Side-chain replacements in an antibody against Thioredoxin-1

The binder, an antibody Fv, covers a surface of Thioredoxin-1 from Inbricusvirus inbricus that spans helices, neighbouring strands and loops, and mixes nonpolar patches with charged groups. All structures and outcomes here are computed, with effects on binding inferred from modelled complexes rather than measured.

Target: MTREEFDNAVAVGPKLMVRFTASWCGPCKVYGPVFDEVLDKHPEVNTLVIDADSNKELCASLGVRGLPTTMRFENGALYSTKVGSLTAGQLETILAG

Starting design: VH: EVQLQESGAELVRPGTSVKMSCKAAGYIFIRYNLGWVKQRPGHGLEWIGDINLLIGSVNYNEKFKGKATLTADTSSSTAYMQLSSLTSEDSALYYCARAVRHSPGIYAYWGQGTLVTVSA VL: DIVMTQSPASLSASVGETVTITCRASENIYTDLTWYQQKQGKSPQLLVYNADTLAEGVPSRFSGSGSGTQFSLKINSLQPEDFGSYYCQHYSEYPYTFGTGTKLEIK

Modelled complex:
Amino acid sequence: MTREEFDNAVAVGPKLMVRFTASWCGPCKVYGPVFDEVLDKHPEVNTLVIDADSNKELCASLGVRGLPTTMRFENGALYSTKVGSLTAGQLETILAG
Amino acid sequence: EVQLQESGAELVRPGTSVKMSCKAAGYIFIRYNLGWVKQRPGHGLEWIGDINLLIGSVNYNEKFKGKATLTADTSSSTAYMQLSSLTSEDSALYYCARAVRHSPGIYAYWGQGTLVTVSA
Amino acid sequence: DIVMTQSPASLSASVGETVTITCRASENIYTDLTWYQQKQGKSPQLLVYNADTLAEGVPSRFSGSGSGTQFSLKINSLQPEDFGSYYCQHYSEYPYTFGTGTKLEIK
């Protein structure tokens, strides 16, 4: 995914949640289902999953250094970034802020 | 209530093309990747490719580049696969499948399959 | 492409028996592996993802294990509804590939 393609995805809707992951990331495996469970309750929020190994340049340009990383974009702008596996409550807090 | 309804069986001649559909219901179409899978007796399951509906990008198994074309109409929540230059090797059951949100490769929901029979 | 090889190709067993089927990847896929069940005339159904996580609604008599290149699906105390075909699939990188399949038949 190019940076241009990513920026286009950010522009699609008013709110986008992006999750950065990798095949080798153990905590990412536990986090994925939690992310799905929470986001299924928020039909207005778009989501995007980015594999860090296949998107090293994109990750560098976005400042992604650890996995998992969750980013919320709102109206085309980065609103928040959280590193690490989040609980359902932490995800709801990010969605509400 | 997630549903993937695929189009009906096709009986077609070699050298022609066929276009099948996969209509999604019960969820927000652009939020999930859709994959396409071929099943032939004696050959198991083969991954054809997938489409990311949020960004419109398609990934093909190299084996199916030039054979399969994946498209979608987001206004009707319908994905399409066209197969070109049909041969007897293309006679198969074709599934669409929806990925979970956290991984594009985990297919939690499957259509019922479209049977394509290529016969002279 | 990562080649997924299942063993055995077919297996006969009785209701109440415990069976194990295996899946080998030609390259490291970490834990990026699903198991699907396909009953005769039906679509595949997701049983296991991430190598060892049961999909929602799947009975606890199913269990997945493994990492790297060696994976197993174990079915304890077979029930009549468990007979059919089983496929592993990796999703570590494109293209995704499926295993060769294991047909589980009633003895």
């Amino acid at each position: 995914m190019t940076r241009e393609e990513f920026d286009n995805a950010v522009a699609v809707g008013p709110k986008l949640m992006v999750r950065f992951t990798a095949s080798w990331c153990g905590p990412c495996k536990v986090y994925g289902p939690v992310f799905d469970e929470v986001l299924d309750k928020h039909p207005e929020v778009n989501t995007l999953v980015i594999d860090a190994d296949s998107n090293k340049e994109l990750c560098a340009s976005l400042g992604v250094r650890g996995l998992p990383t969750t980013m919320r974009f709102e109206n085309g702008a980065l609103y928040s970034t959280k590193v690490g596996s989040l609980t359902a409550g932490q995800l709801e807090t990010i969605l509400a802020g | 209530e997630v549903q993937l309804q695929e189009s009906g069986a096709e009986l077609v001649r070699p050298g022609t093309s066929v276009k099948m559909s996969c209509k999604a219901a019960g969820y927000i179409f652009i939020r999930y990747n859709l994959g396409w899978v071929k099943q032939r007796p004696g050959h198991g399951l083969e991954w054809i490719g997938d489409i990311n509906l949020l960004i419109g990008s398609v990934n093909y198994n190299e084996k199916f580049k030039g054979k399969a074309t994946l498209t979608a109409d987001t206004s009707s929540s319908t994905a399409y696969m066209q197969l070109s230059s049909l041969t007897s090797e293309d006679s198969a059951l074709y599934y669409c499948a929806r990925a979970v949100r956290h991984s594009p490769g985990i297919y939690a929901y499957w259509g019922q399959g479209t049977l394509v029979t290529v016969s002279a | 492409d990562i080649v997924m090889t299942q063993s055995p190709a077919s297996l006969s067993a009785s209701v109440g028996e415990t069976v194990t089927i295996t899946c080998r990847a030609s390259e490291n896929i970490y834990t990026d592996l699903t198991w699907y069940q396909q009953k005769q005339g039906k679509s595949p159904q997701l049983l296991v993802y991430n190598a060892d996580t049961l999909a929602e609604g799947v009975p606890s008599r199913f269990s997945g294990s493994g990492s790297g290149t060696q994976f197993s699906l174990k079915i304890n105390s077979l029930q009549p509804e468990d007979f059919g075909s089983y496929y592993c699939q990796h999703y570590s990188e494109y293209p995704y590939t499926f295993g060769t399949g294991t047909k589980l038949e009633i003895k």

The prefixes H: and L: mark the binder's heavy and light chains, and unprefixed residues belong to the target. Numbering runs sequentially along each chain, without an antibody numbering scheme. Each round is compared with the working design, the best so far.

1. Q: L:Asp32, in CDR-L1, hydrogen-bonds to Ser23 and forms a salt bridge with Lys29. Do the predictions support taking serine in its place into affinity maturation? A: No; it seems to undermine binding. The variant cannot be placed reliably on the target. Serine is shorter and uncharged, so losing the attraction to Lys29 is a likely cause. Aspartate stays.

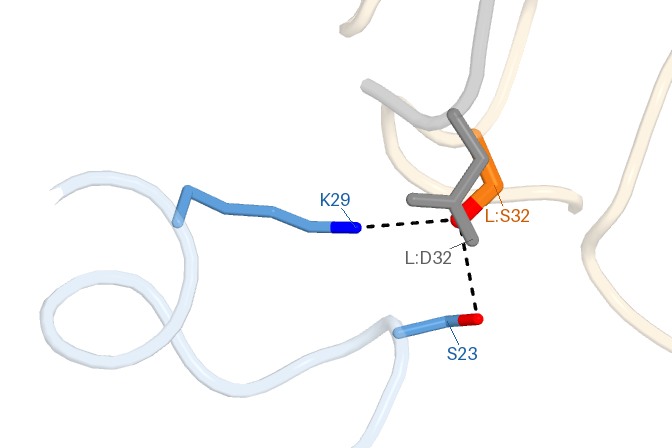
Serine in place of L:Asp32 near Ser23 and Lys29, with the old side chain gray, the new one orange and target residues blue. Each close-up shows one of several predicted models, with close polar atoms joined by dashes; the discussion ignores those that don't recur across predictions.

2. Q: H:Arg101, in CDR-H3, forms a salt bridge with Asp40 and hydrogen-bonds to Thr47 and the backbone of Leu39 and Val45. With glutamine in its place, is the predicted effect on affinity positive, negative or null? A: Positive. Glutamine keeps a bond to Thr47, rests against Phe35 and bonds to Asp36 through its own backbone. H:Arg31 gains backbone bonds to Leu39 and His42 while losing one to Pro43. The smaller polar side chain may suit this space and leave H:Arg31 more room. H:Gln101 joins the working design.

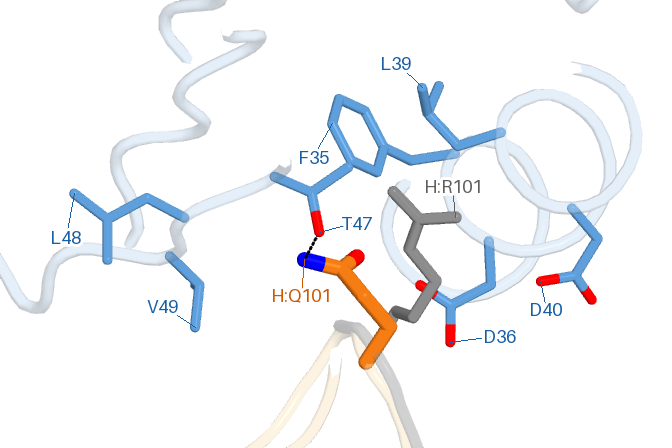
Glutamine in place of H:Arg101, with Phe35, Asp36, Leu39, Asp40 and Thr47.

3. Q: H:Arg31, in CDR-H1, bonds to the backbone of Leu39, His42 and Val45, while H:Gln101 contacts Phe35, Asp36 and Thr47. Is alanine in place of H:Arg31, together with lysine in place of H:Gln101, predicted to help, hurt or be neutral? A: It hurts badly, and the modelled complex becomes uncertain. Alanine has no side-chain hydrogen-bond donor, and lysine restores a long cation at 101. Either could be responsible, and neither is kept.

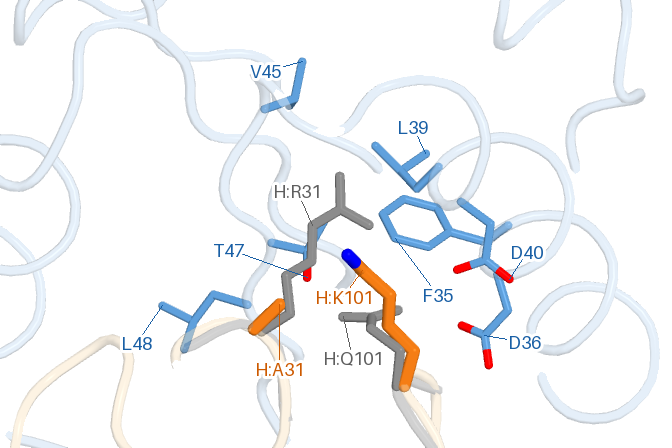
Alanine in place of H:Arg31 and lysine in place of H:Gln101, laid onto the earlier pose near Leu39, Asp40, Val45 and Thr47.

4. Q: Is tryptophan in place of H:Arg31, which also lies against Leu39 and Thr47 while making those backbone bonds, deleterious to predicted binding? A: Yes, strongly. No dependable binding arrangement emerges. A rigid indole probably cannot reach several backbone carbonyls as a flexible, positively charged side chain can. Arginine stays.

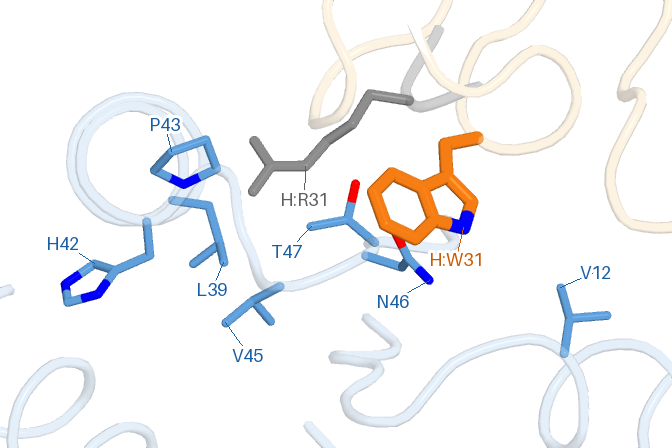
Tryptophan in place of H:Arg31, with Leu39, His42, Pro43 and Val45.

5. Q: H:Leu54, in CDR-H2, nestles among Ala9, Val12, Asn46 and Leu48. Do the predictions support advancing isoleucine in its place? A: No; it seems to undermine binding severely. Only the Ala9 contact survives. Isoleucine is similarly hydrophobic but branches closer to the backbone, which suggests that shape matters in this patch. Leucine stays.

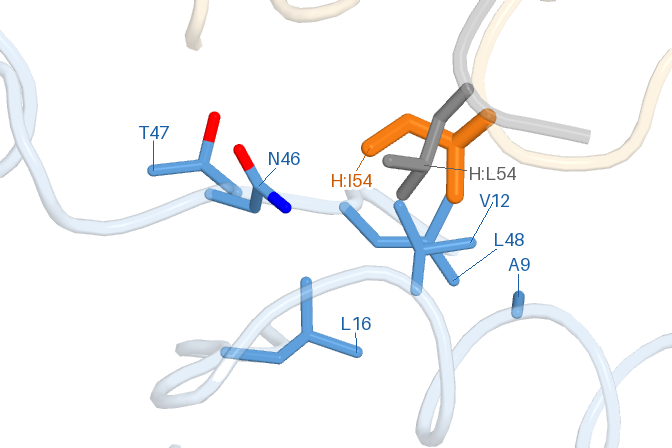
Isoleucine in place of H:Leu54, with Ala9, Val12, Asn46 and Leu48.

6. Q: H:Gln101 touches Phe35 and bonds to Asp36 and Thr47. What is the expected effect on affinity of phenylalanine in its place? A: Negative. The ring lies against Asp36, Leu39 and Asp40, and both hydrogen bonds disappear. A nonpolar ring between two carboxylates is probably a poor exchange for an amide that bonds to Thr47. Glutamine stays.

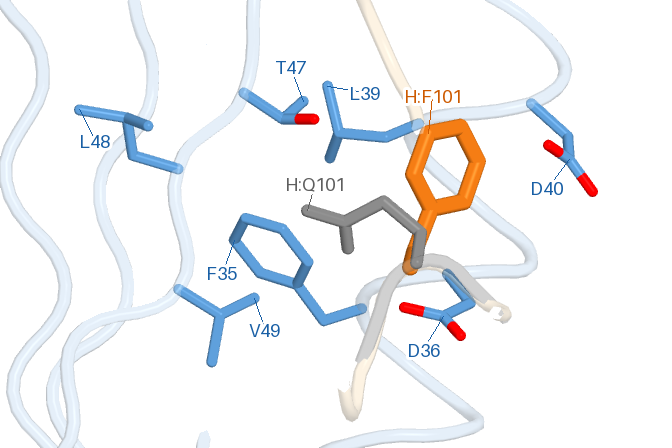
Phenylalanine in place of H:Gln101, with Asp36, Leu39, Asp40 and Thr47.

7. Q: H:Pro104, in CDR-H3, has no consistent target contact, while L:Tyr30, in CDR-L1, rests on Ser23 and Trp24. How does leucine in place of H:Pro104, with serine in place of L:Tyr30, rate for predicted binding? A: It hurts, and the binder shifts position. Leucine meets Asp51, serine bonds to Asp53, H:Arg31 pairs with Asp40 and L:Thr31 bonds to Ser23. However, H:Tyr32 loses its bond to Asp40, H:Gln101 loses both of its bonds, and L:Asp32 approaches the like-charged Asp51. These costs probably outweigh the gains, though neither replacement can be singled out. Both are dropped.

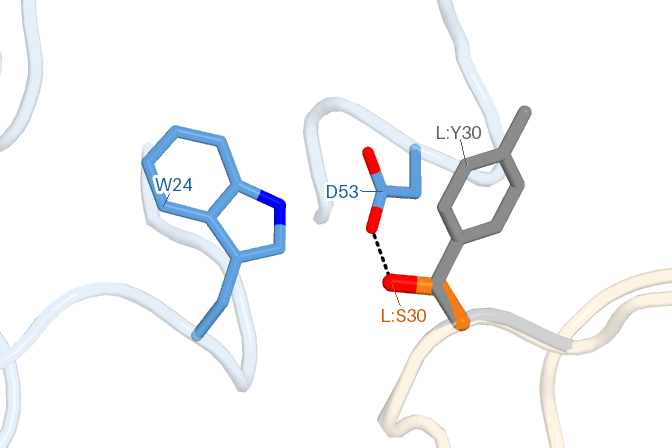
Serine in place of L:Tyr30 near Trp24 and Asp53, with the old binder laid onto the new pose.

8. Q: H:Ser103, in CDR-H3, only grazes Arg19. Is glutamate in its place expected to be deleterious to binding? A: No; it is predicted to be advantageous. Glutamate also just brushes Arg19, and H:Gln101 loses its backbone bond to Asp36, so the contacts do not explain the gain. Longer-range attraction to Arg19 is one possibility. H:Glu103 joins the working design.

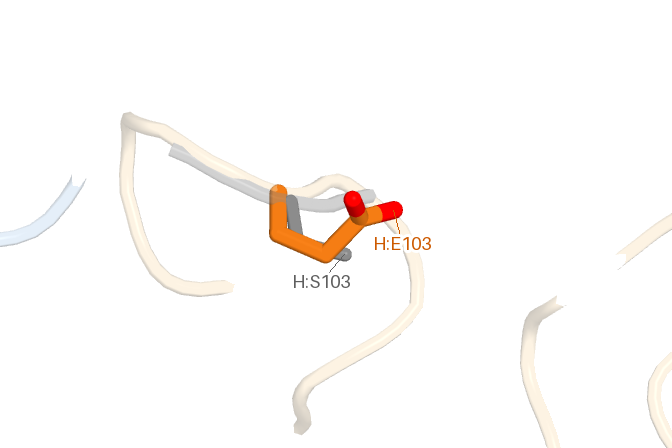
Glutamate in place of H:Ser103, with no target residue close enough to be drawn.

9. Q: H:Arg31 now bonds to the backbone of Leu39 and Val45. Do the predictions support advancing lysine in its place? A: It is optional; binding seems about the same. Lysine keeps both bonds, adds one to the His42 backbone and touches Pro43. Elsewhere, H:Ile55 reaches Met1 and H:Gln101 bonds to Asp40. Either flexible cation appears able to serve these carbonyls. The working design keeps arginine.

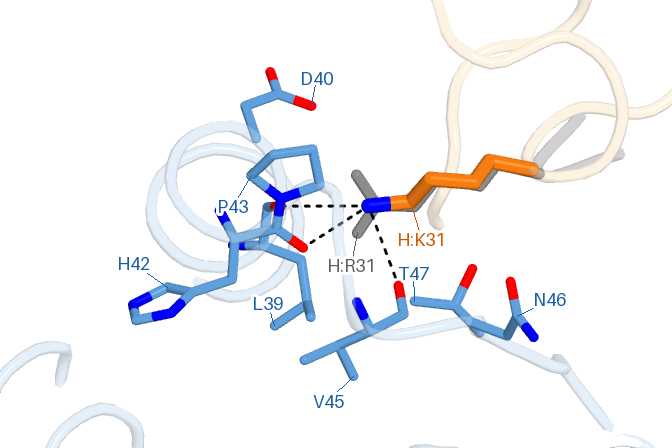
Lysine in place of H:Arg31, with Leu39, His42, Pro43 and Val45.

10. Q: L:Ser92, in CDR-L3, makes only glancing contact with Ser23. Is valine in its place predicted to have a positive, negative or null effect on affinity? A: Essentially null. Valine stays just as far out on the margin, where the change in polarity probably matters little. Serine remains.

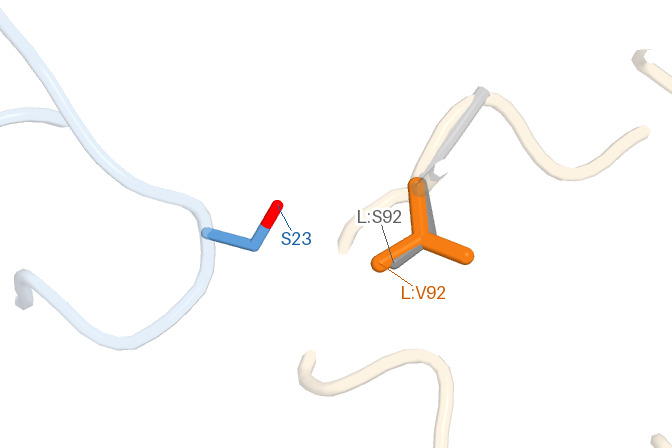
Valine in place of L:Ser92, with Ser23.

11. Q: L:Asp32 engages Ser23 and Lys29, and L:Asn50, in CDR-L2, also lies against Lys29. Does tryptophan in place of L:Asp32, with glutamine in place of L:Asn50, help or hurt predicted binding, or neither? A: It hurts greatly, leaving the binder's placement in doubt. Removing the carboxylate is a plausible cause, as in round 1, but the added bulk at either position could contribute. Neither replacement is kept.

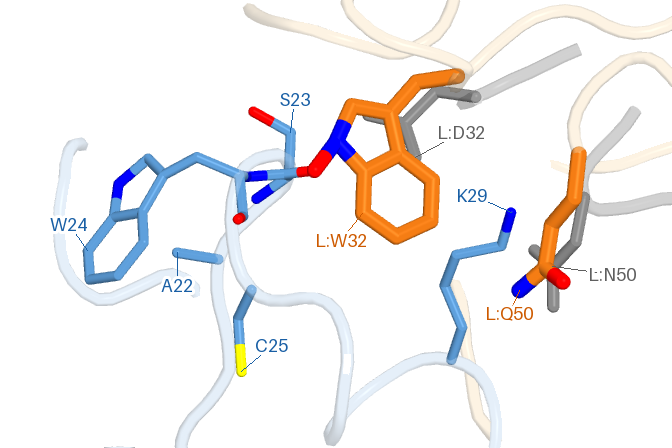
Tryptophan in place of L:Asp32 and glutamine in place of L:Asn50, with Ser23, Trp24 and Lys29.

12. Q: H:Glu103 sits at the edge of contact with Arg19. Is tryptophan in its place deleterious to modelled binding? A: Yes. This is despite new contacts from the ring to Thr21, Val49 and Asp51, and a bond from L:Thr31 to Lys29. The added contacts do not account for the decline; the negative charge may be worth more here than covered surface. Glutamate stays.

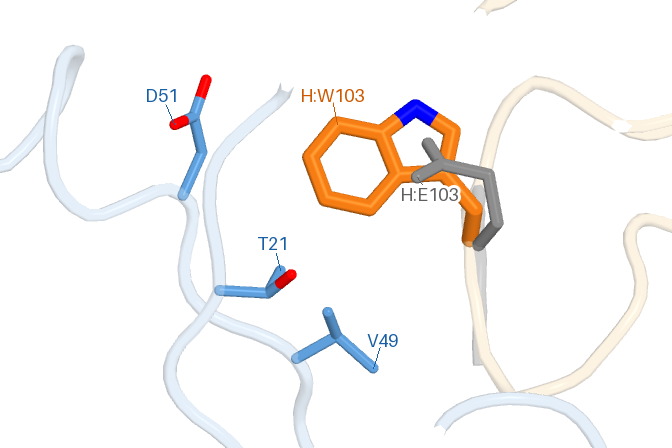
Tryptophan in place of H:Glu103, with Thr21, Val49 and Asp51.

13. Q: H:Leu54 contacts Ala9, Val12, Asn46 and Leu48. Going by the predictions, should glutamine in its place go into affinity maturation? A: No; it seems to undermine binding sharply. Glutamine only skims Leu16, Asn46, Thr47 and Leu48, although H:Ile55 reaches Met1. Taken with round 5, this suggests the patch needs both leucine's shape and its nonpolar character. Leucine stays.

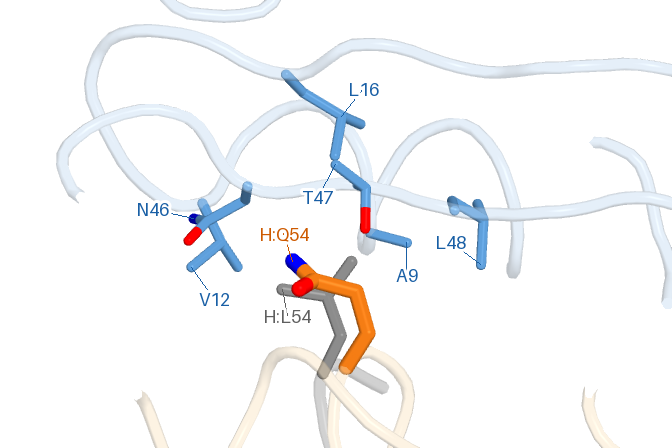
Glutamine in place of H:Leu54, with Ala9, Val12, Leu16, Asn46 and Leu48.

14. Q: H:Ile28, in CDR-H1, leans on Pro43. What is the predicted effect on affinity of leucine in its place? A: Essentially null. Leucine makes the same contact, so this loop proline seems indifferent to where the side chain branches. The working design keeps isoleucine.

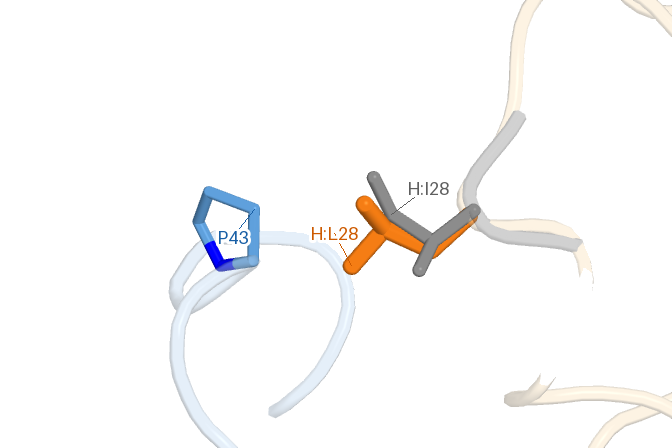
Leucine in place of H:Ile28, with Pro43.

15. Q: L:Asp32 bonds to Ser23 and pairs with Lys29. How does glutamate in its place rate for predicted binding? A: Neutral. Glutamate preserves the hydrogen bond and the salt bridge, and lies against Lys29 as well. Together with round 1, this suggests that the carboxylate matters more than its exact reach. Aspartate remains.

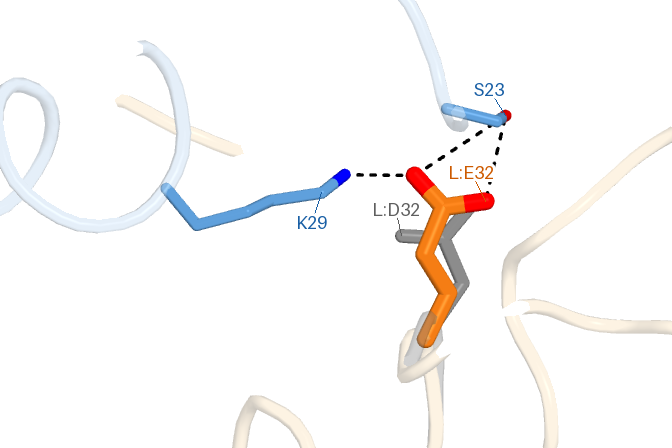
Glutamate in place of L:Asp32, with Ser23 and Lys29.

16. Q: H:Ile28 touches Pro43, and H:Arg31 bonds to the backbone of Leu39 and Val45. Is threonine in place of H:Ile28, with lysine in place of H:Arg31, deleterious to predicted binding? A: No; it is advantageous. Threonine has little contact with Pro43, while lysine rests on that proline and bonds to the backbone of Leu39, His42 and Val45. H:Gln101 gains contact with Leu39. Lysine alone was neutral in round 9, so threonine probably contributes, perhaps by giving lysine room, but it is not tested alone. Both join the working design.

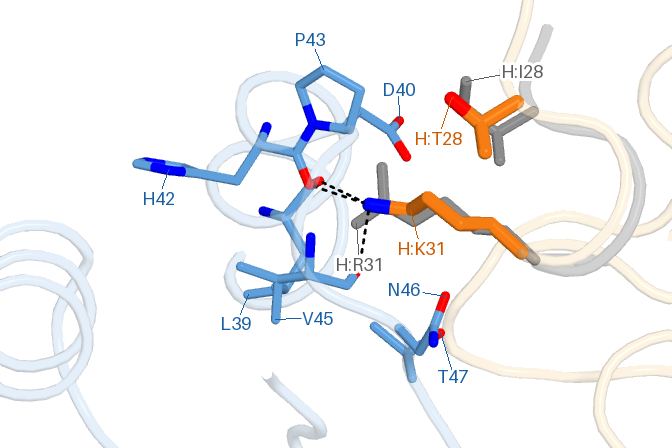
Threonine in place of H:Ile28 and lysine in place of H:Arg31, with Leu39, His42, Pro43 and Val45.

17. Q: L:Tyr30 lies against Ser23 and Trp24. Do the predictions support advancing arginine in its place? A: No; it seems to undermine binding greatly. Arginine keeps only the Trp24 contact, L:Asp32 loses its bond to Ser23, and H:Gln101 leaves Leu39. H:Thr28 gains a bond to the Pro43 backbone and H:Ile55 reaches Met1, without making up the difference. The flat tyrosine ring probably seats CDR-L1 better on this loop. Tyrosine stays.

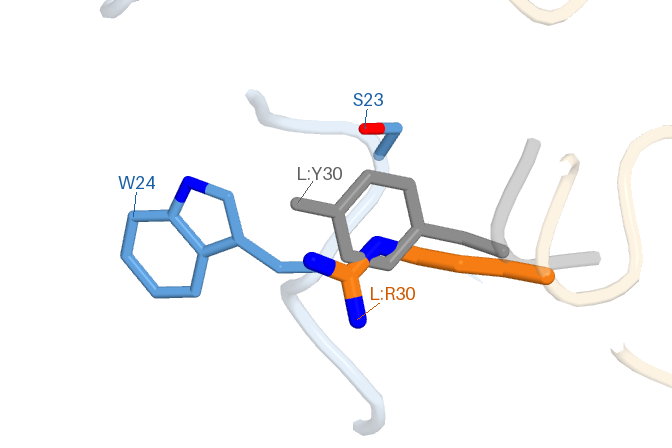
Arginine in place of L:Tyr30, with Ser23 and Trp24.

The best design overall comes from round 16. It carries H:Thr28, H:Lys31, H:Gln101 and H:Glu103, with the light chain unchanged. Its interface is modelled with confidence, and it is predicted to bind far better than the starting design.

Final design: VH: EVQLQESGAELVRPGTSVKMSCKAAGYTFIKYNLGWVKQRPGHGLEWIGDINLLIGSVNYNEKFKGKATLTADTSSSTAYMQLSSLTSEDSALYYCARAVQHEPGIYAYWGQGTLVTVSA VL: DIVMTQSPASLSASVGETVTITCRASENIYTDLTWYQQKQGKSPQLLVYNADTLAEGVPSRFSGSGSGTQFSLKINSLQPEDFGSYYCQHYSEYPYTFGTGTKLEIK

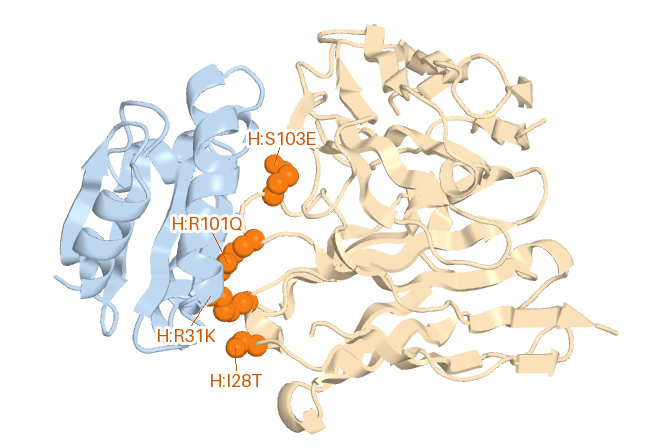
The whole final complex, with the target pale blue, the binder pale orange and side chains that differ from the start as orange spheres.

For this target, the predictions favor a flexible cation at H:31 to bond with the backbone of Leu39, His42 and Val45, and leucine at H:54 against Ala9 and Val12. They favor glutamine at H:101, whose amide can bond to both Asp40 and Thr47. On the light chain, they favor tyrosine at L:30 against Ser23 and Trp24, and either acidic residue at L:32 to pair with Lys29. Glutamate at H:103 and threonine at H:28, the latter alongside H:Lys31, are favored for less certain reasons.

The modelled interface also rests on residues never replaced: H:Tyr32 at Asp40, H:Ile55 at Ala9, L:Tyr49 at Pro33, and H:His102 at Arg19, Gly32, Pro33 and Asp36. The predictions argue against large aromatics at H:31, H:101 and H:103, isoleucine or glutamine at H:54, arginine at L:30, and loss of the charge at L:32, even where a replacement brings new contacts.